# A nanobody against a DUF5678 domain protein

The starting design is a nanobody that lies across strands and neighbouring helices of a DUF5678 domain-containing protein from Thermoprotei. All structures and binding outcomes here are computed, not measured.

Target: MNKKIVAIKNVDEKLYRKFKALAALKGLSLGEAFNQALSLWINMSERVKVIEYLAVEEEAEANRRVYRELEDSLLKNYKDKYIAIAKGKFLGVFESRDEALDAVKRLKPRHAIITKVEPKKPRVIELGMSLFEVVR

Starting nanobody: QVQLQESGGGLVQPGGSLRLSCAASGFTSSIAQERWYRQAPGEEREFVAFITTDTGLTNYADSVKGRFTISRDNGKNTLYLQMNSLKPEDTAVYFCVAITKTARESWGQGTQVTVSS

Numbering is sequential along each chain, not by an antibody scheme. In CDR1, Gln33 and Arg35 hydrogen-bond to the backbone of target Val93. CDR2 covers target Phe94 and the helix from Glu99 to Leu107, while CDR3 meets target Leu74, Tyr78 and Phe90.

Each round mutates the reference, the best nanobody so far.

## Round 1

How do aspartate 54 to proline and alanine 103 to proline affect the binder?

Prediction: It probably falls far below the reference. Asp54 grazed target Lys89 and Leu107, and binder Ala103 rested on target Leu74, Tyr78 and Phe90. No reliable pose remains, perhaps because proline restricts the loop backbones.

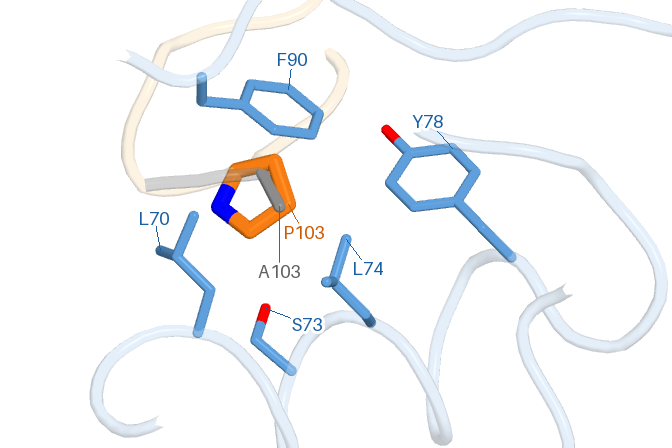
Alanine 103 to proline near target Leu74, Tyr78 and Phe90, with the old side chain gray, the new orange and the target blue. Each close-up shows one of several predicted models, with close polar atoms joined by dashes; some don't hold up in repeat predictions, and the text doesn't count them.

## Round 2

Do threonine 100 to tyrosine and threonine 102 to leucine improve, impair or maintain binding?

Prediction: They likely impair it. These CDR3 threonines only brushed the target, Thr100 at Phe90 and Thr102 at Leu70 and Ser73. With the larger, more hydrophobic pair, the pose is uncertain and the cause unclear.

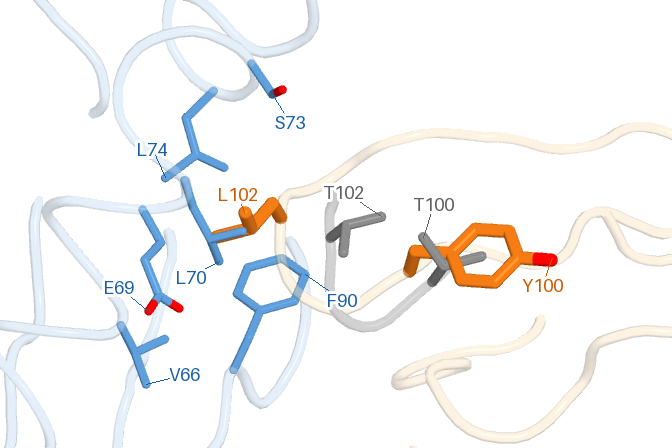
Threonine 100 to tyrosine and threonine 102 to leucine, overlaid on the earlier pose near target Leu70 and Phe90.

## Round 3

How do threonine 55 to serine and leucine 57 to tyrosine alter the interaction?

Prediction: It is enhanced in the model. Ser55 keeps threonine's contacts with target Arg106 and Leu107 and adds a hydrogen bond to the backbone of target Ala103. Tyr57 covers target Asp102, Ala103 and Arg106 as leucine did, and also reaches Glu99. A small hydroxyl group beside a broad ring may suit this helix. Both mutations join the reference.

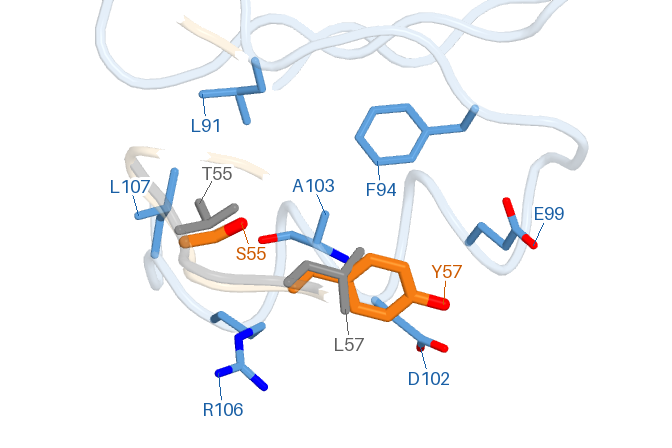
Threonine 55 to serine and leucine 57 to tyrosine beside target Glu99, Ala103 and Arg106.

## Round 4

What do glycine 56 to aspartate and tyrosine 57 to histidine do to the complex's strength?

Prediction: They likely weaken it. Asp56 gains a backbone hydrogen bond to target Arg106, but the smaller His57 loses target Glu99, and Ser55 stops packing against Arg106. Reduced helix coverage may outweigh the new bond.

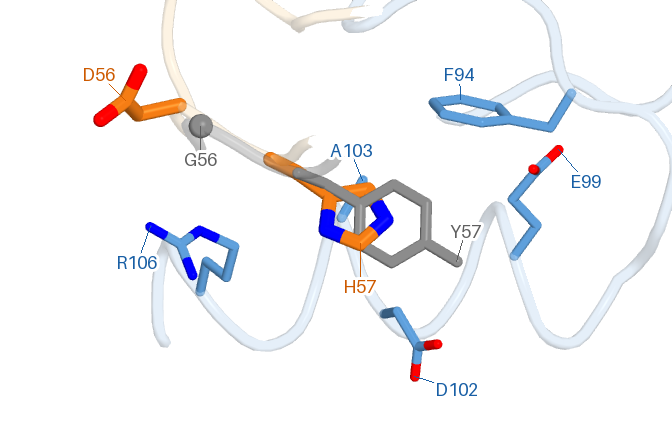
Glycine 56 to aspartate and tyrosine 57 to histidine near target Glu99 and Arg106.

## Round 5

How does the binder fare with serine 55 to aspartate and asparagine 59 to proline?

Prediction: It probably does much worse than the reference. No dependable pose emerges. Proline cannot donate Asn59's hydrogen bond to target Glu99, and aspartate lacks the hydroxyl that Ser55 offered the target helix. Either could matter.

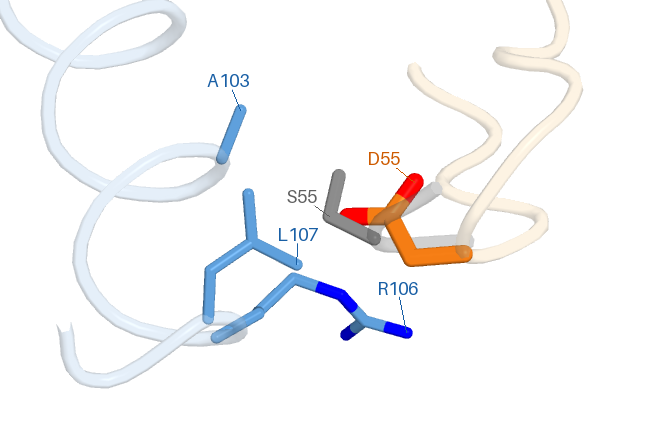
Serine 55 to aspartate beside target Ala103, Arg106 and Leu107.

## Round 6

Do glutamine 33 to asparagine and glycine 56 to histidine help or hinder binding?

Prediction: They likely impair it severely. The binder has no settled pose. Asparagine may be too short for Gln33's bond to the target Val93 backbone, while histidine may strain CDR2 where glycine skimmed target Arg106.

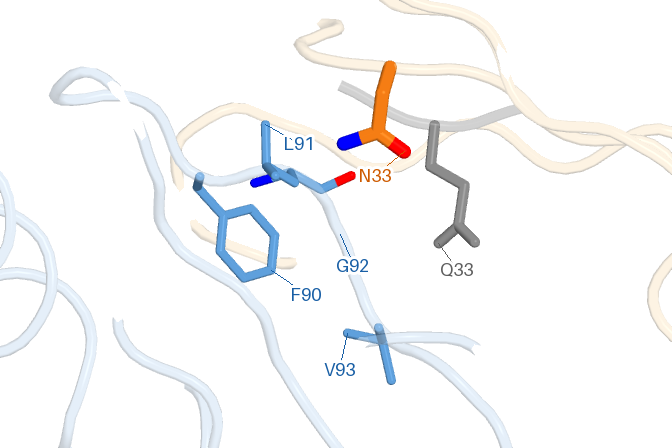
Glutamine 33 to asparagine beside target Gly92 and Val93.

## Round 7

How does the interaction change with serine 55 to glutamate and lysine 101 to glutamate?

Prediction: It is expected to diminish. Glu101 removes a positive charge near target Lys89, but only grazes target Leu70 and Phe90. Glu55 keeps serine's contacts with target Arg106 and Leu107 while losing the bond to target Ala103. Binder Arg35 gains a salt bridge to target Glu95, so the contacts give no clear explanation.

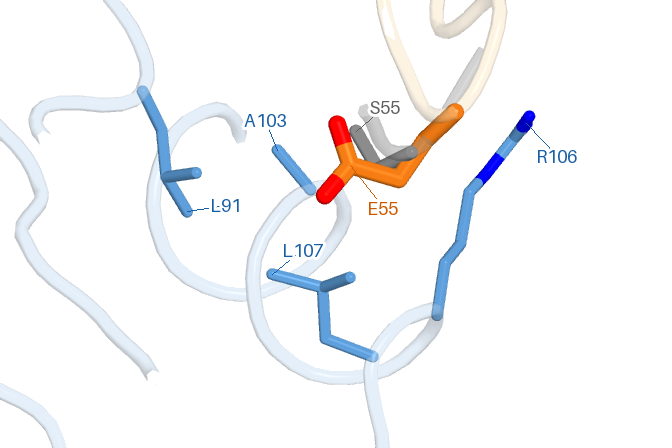
Serine 55 to glutamate near target Ala103, Arg106 and Leu107.

## Round 8

What happens to the complex with glutamine 33 to methionine and asparagine 59 to histidine?

Prediction: It likely weakens sharply. The model cannot place the binder reliably. Methionine has no amide for the target Val93 backbone, and histidine may not reproduce Asn59's bond to target Glu99.

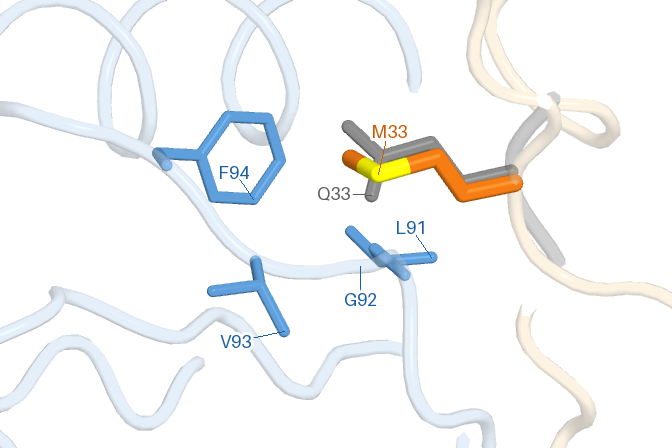
Glutamine 33 to methionine near target Gly92, Val93 and Phe94.

## Round 9

Where do arginine 35 to leucine and tyrosine 57 to phenylalanine leave the binder?

Prediction: Probably far behind the reference. Leucine cannot make Arg35's hydrogen bond to target Val93, and phenylalanine removes a hydroxyl from the ring covering the acidic target helix face. No trustworthy pose shows which loss matters.

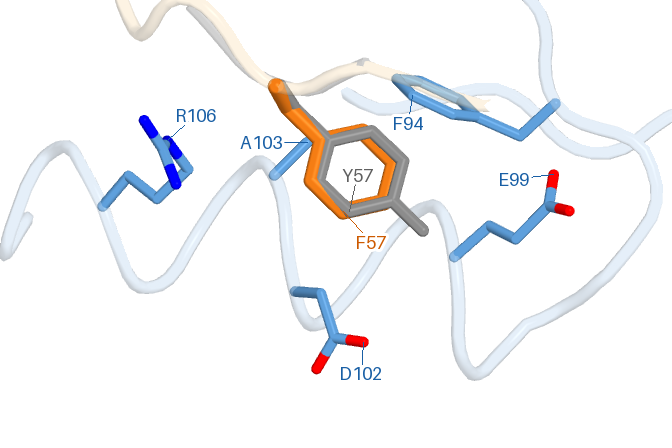
Tyrosine 57 to phenylalanine, overlaid on the earlier pose near target Glu99, Asp102 and Arg106.

## Round 10

Is binding better, worse or unchanged with threonine 53 to valine and threonine 102 to arginine?

Prediction: Likely better. Position 53 has no lasting target contact before or after, and Arg102 brushes target Leu70 and Ser73 as threonine did. The contacts do not explain the gain, though attraction to nearby target Glu69 is plausible. Both mutations carry forward.

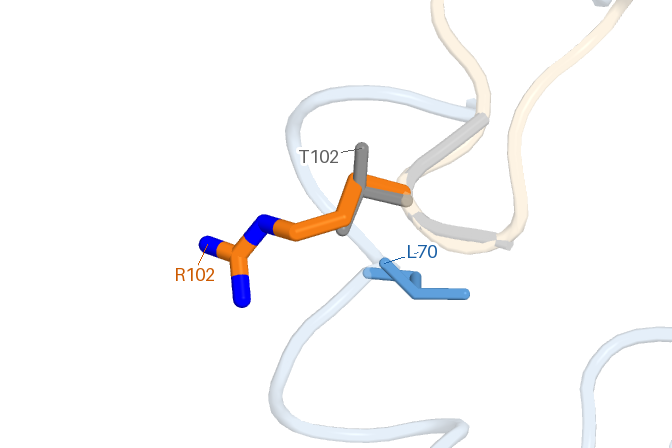
Threonine 102 to arginine near target Leu70.

## Round 11

How do glycine 56 to serine and asparagine 59 to isoleucine affect the interaction?

Prediction: It is expected to diminish greatly. The pose becomes unreliable. Isoleucine's side chain cannot hydrogen-bond to target Glu99, and serine may deprive the loop of glycine's flexibility beside target Arg106.

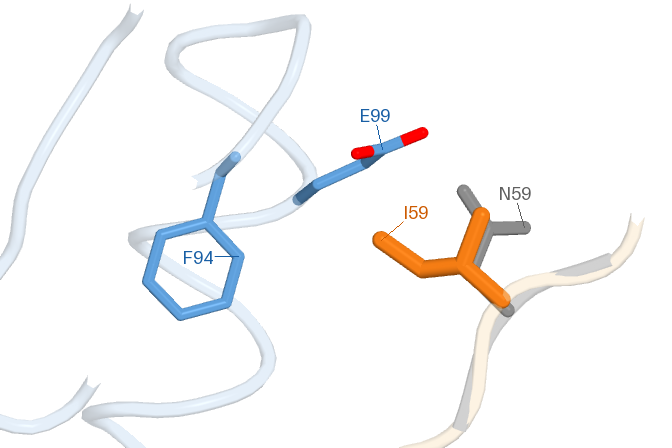
Asparagine 59 to isoleucine, overlaid on the earlier pose near target Phe94 and Glu99.

## Round 12

What do serine 55 to tryptophan and tyrosine 57 to glutamine do to the complex?

Prediction: They likely weaken it greatly. No convincing pose is found. Tryptophan may crowd the spot where serine met target Ala103, Arg106 and Leu107, while glutamine gives up the ring spanning target Phe94 and the helix.

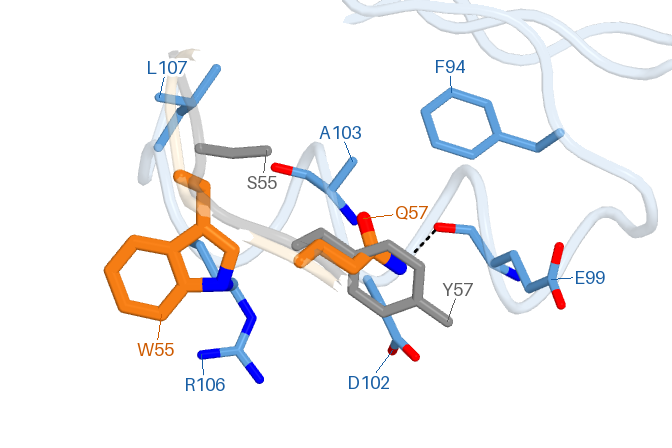
Serine 55 to tryptophan and tyrosine 57 to glutamine near target Phe94, Ala103 and Arg106.

## Round 13

How does the binder compare after phenylalanine 50 to tyrosine and threonine 52 to isoleucine?

Prediction: It probably outperforms the reference. Both CDR2 positions still pack against target Phe94. Tyr50 adds a hydrogen bond to target Glu99, and Ile52 extends to target Leu91, plausibly burying more hydrophobic surface. Ser55 loses its bond to target Ala103, so that bond appears dispensable. Both mutations are kept.

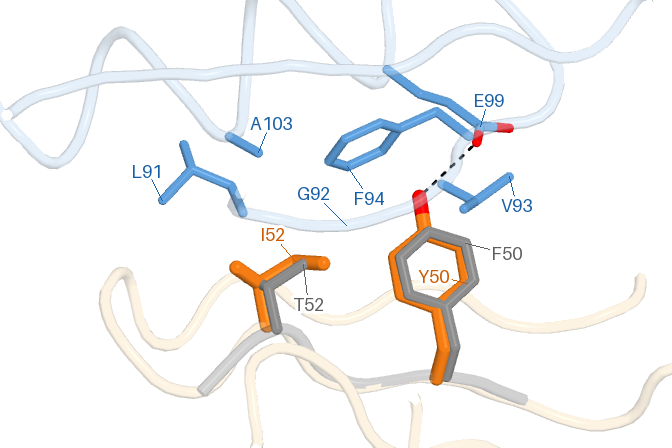
Phenylalanine 50 to tyrosine and threonine 52 to isoleucine near target Leu91, Phe94 and Glu99.

## Round 14

Do glutamine 33 to glutamate and isoleucine 52 to valine improve, impair or maintain binding?

Prediction: They likely impair it. Glu33 still meets target Gly92 and Val93, Val52 still touches target Leu91 and Phe94, and Arg35 gains a salt bridge to target Glu95. These contacts do not explain the decline; a partly buried charge or looser packing might.

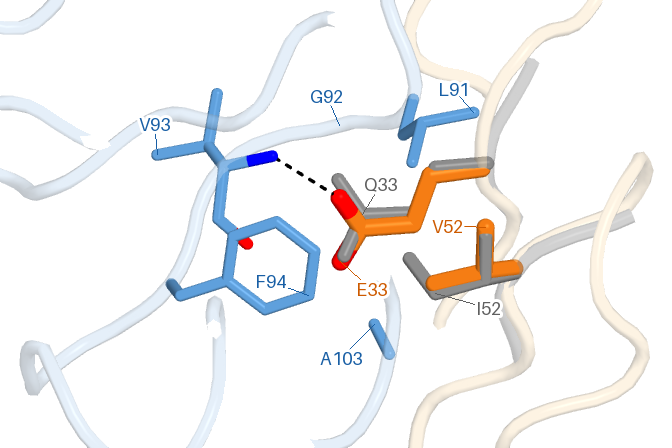
Glutamine 33 to glutamate and isoleucine 52 to valine near target Leu91, Val93 and Phe94.

## Round 15

How do lysine 101 to glycine and alanine 103 to histidine alter the interaction?

Prediction: It is enhanced in the model. Gly101 removes the like charge near target Lys89, and both its backbone and Arg102's now hydrogen-bond to target Ser73. His103 trades alanine's packing on target Phe90 for light contact with Ser73, Asn77 and Tyr78. CDR3 may settle better against this helix. Both mutations are kept.

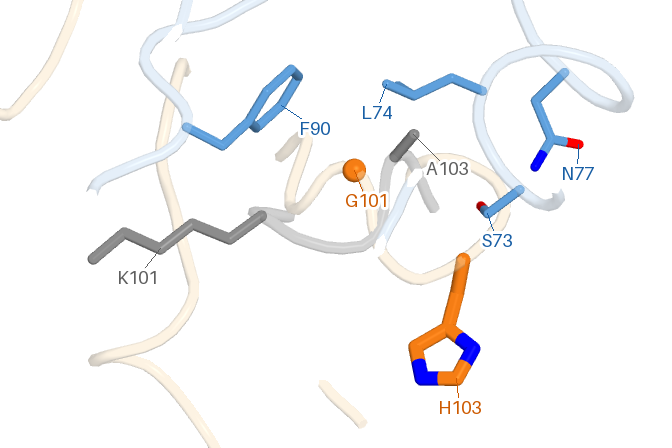
Lysine 101 to glycine and alanine 103 to histidine near target Ser73, Asn77 and Phe90, with the old binder overlaid on the new pose.

## What does this target want?

The best design combines rounds 3, 10, 13 and 15. It has a confidently modelled interface and is predicted to bind far better than the start.

Final nanobody: QVQLQESGGGLVQPGGSLRLSCAASGFTSSIAQERWYRQAPGEEREFVAYIIVDSGYTNYADSVKGRFTISRDNGKNTLYLQMNSLKPEDTAVYFCVAITGRHRESWGQGTQVTVSS

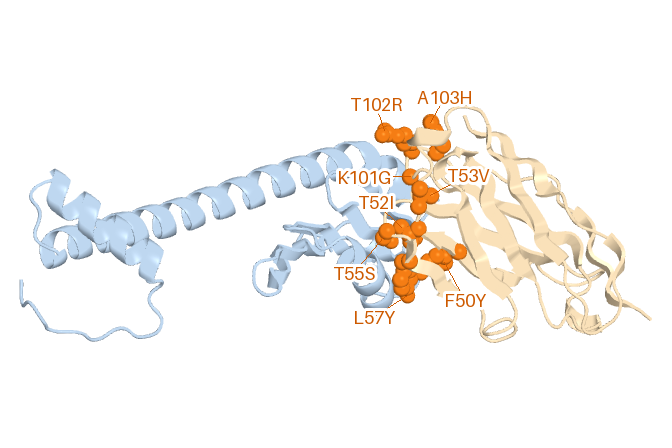
The final complex, with the target pale blue, the binder pale orange and changed side chains as orange spheres.

Because mutations came in pairs, individual preferences are inferences. Along the target strand, the predictions favor Gln33 and Arg35 as hydrogen-bond partners for Val93, and hydrophobic Ile52 over Leu91 and Phe94.

On the CDR2 side, they favor Tyr50 and Asn59 bonding to target Glu99, small Ser55 and Gly56 beside target Arg106, and the broad ring of Tyr57 across the helix. Asp54 forms a salt bridge with target Lys89 in the final model.

In CDR3, they favor flexible Gly101 near target Ser73 and positive Arg102, which in the final model pairs with target Glu69. Binder Ile99 and Glu105 hold target Tyr78.

The predictions argue against the prolines tried, large or acidic side chains at 55, and replacing Gln33, Arg35, Gly56, Tyr57 or Asn59, even with close relatives.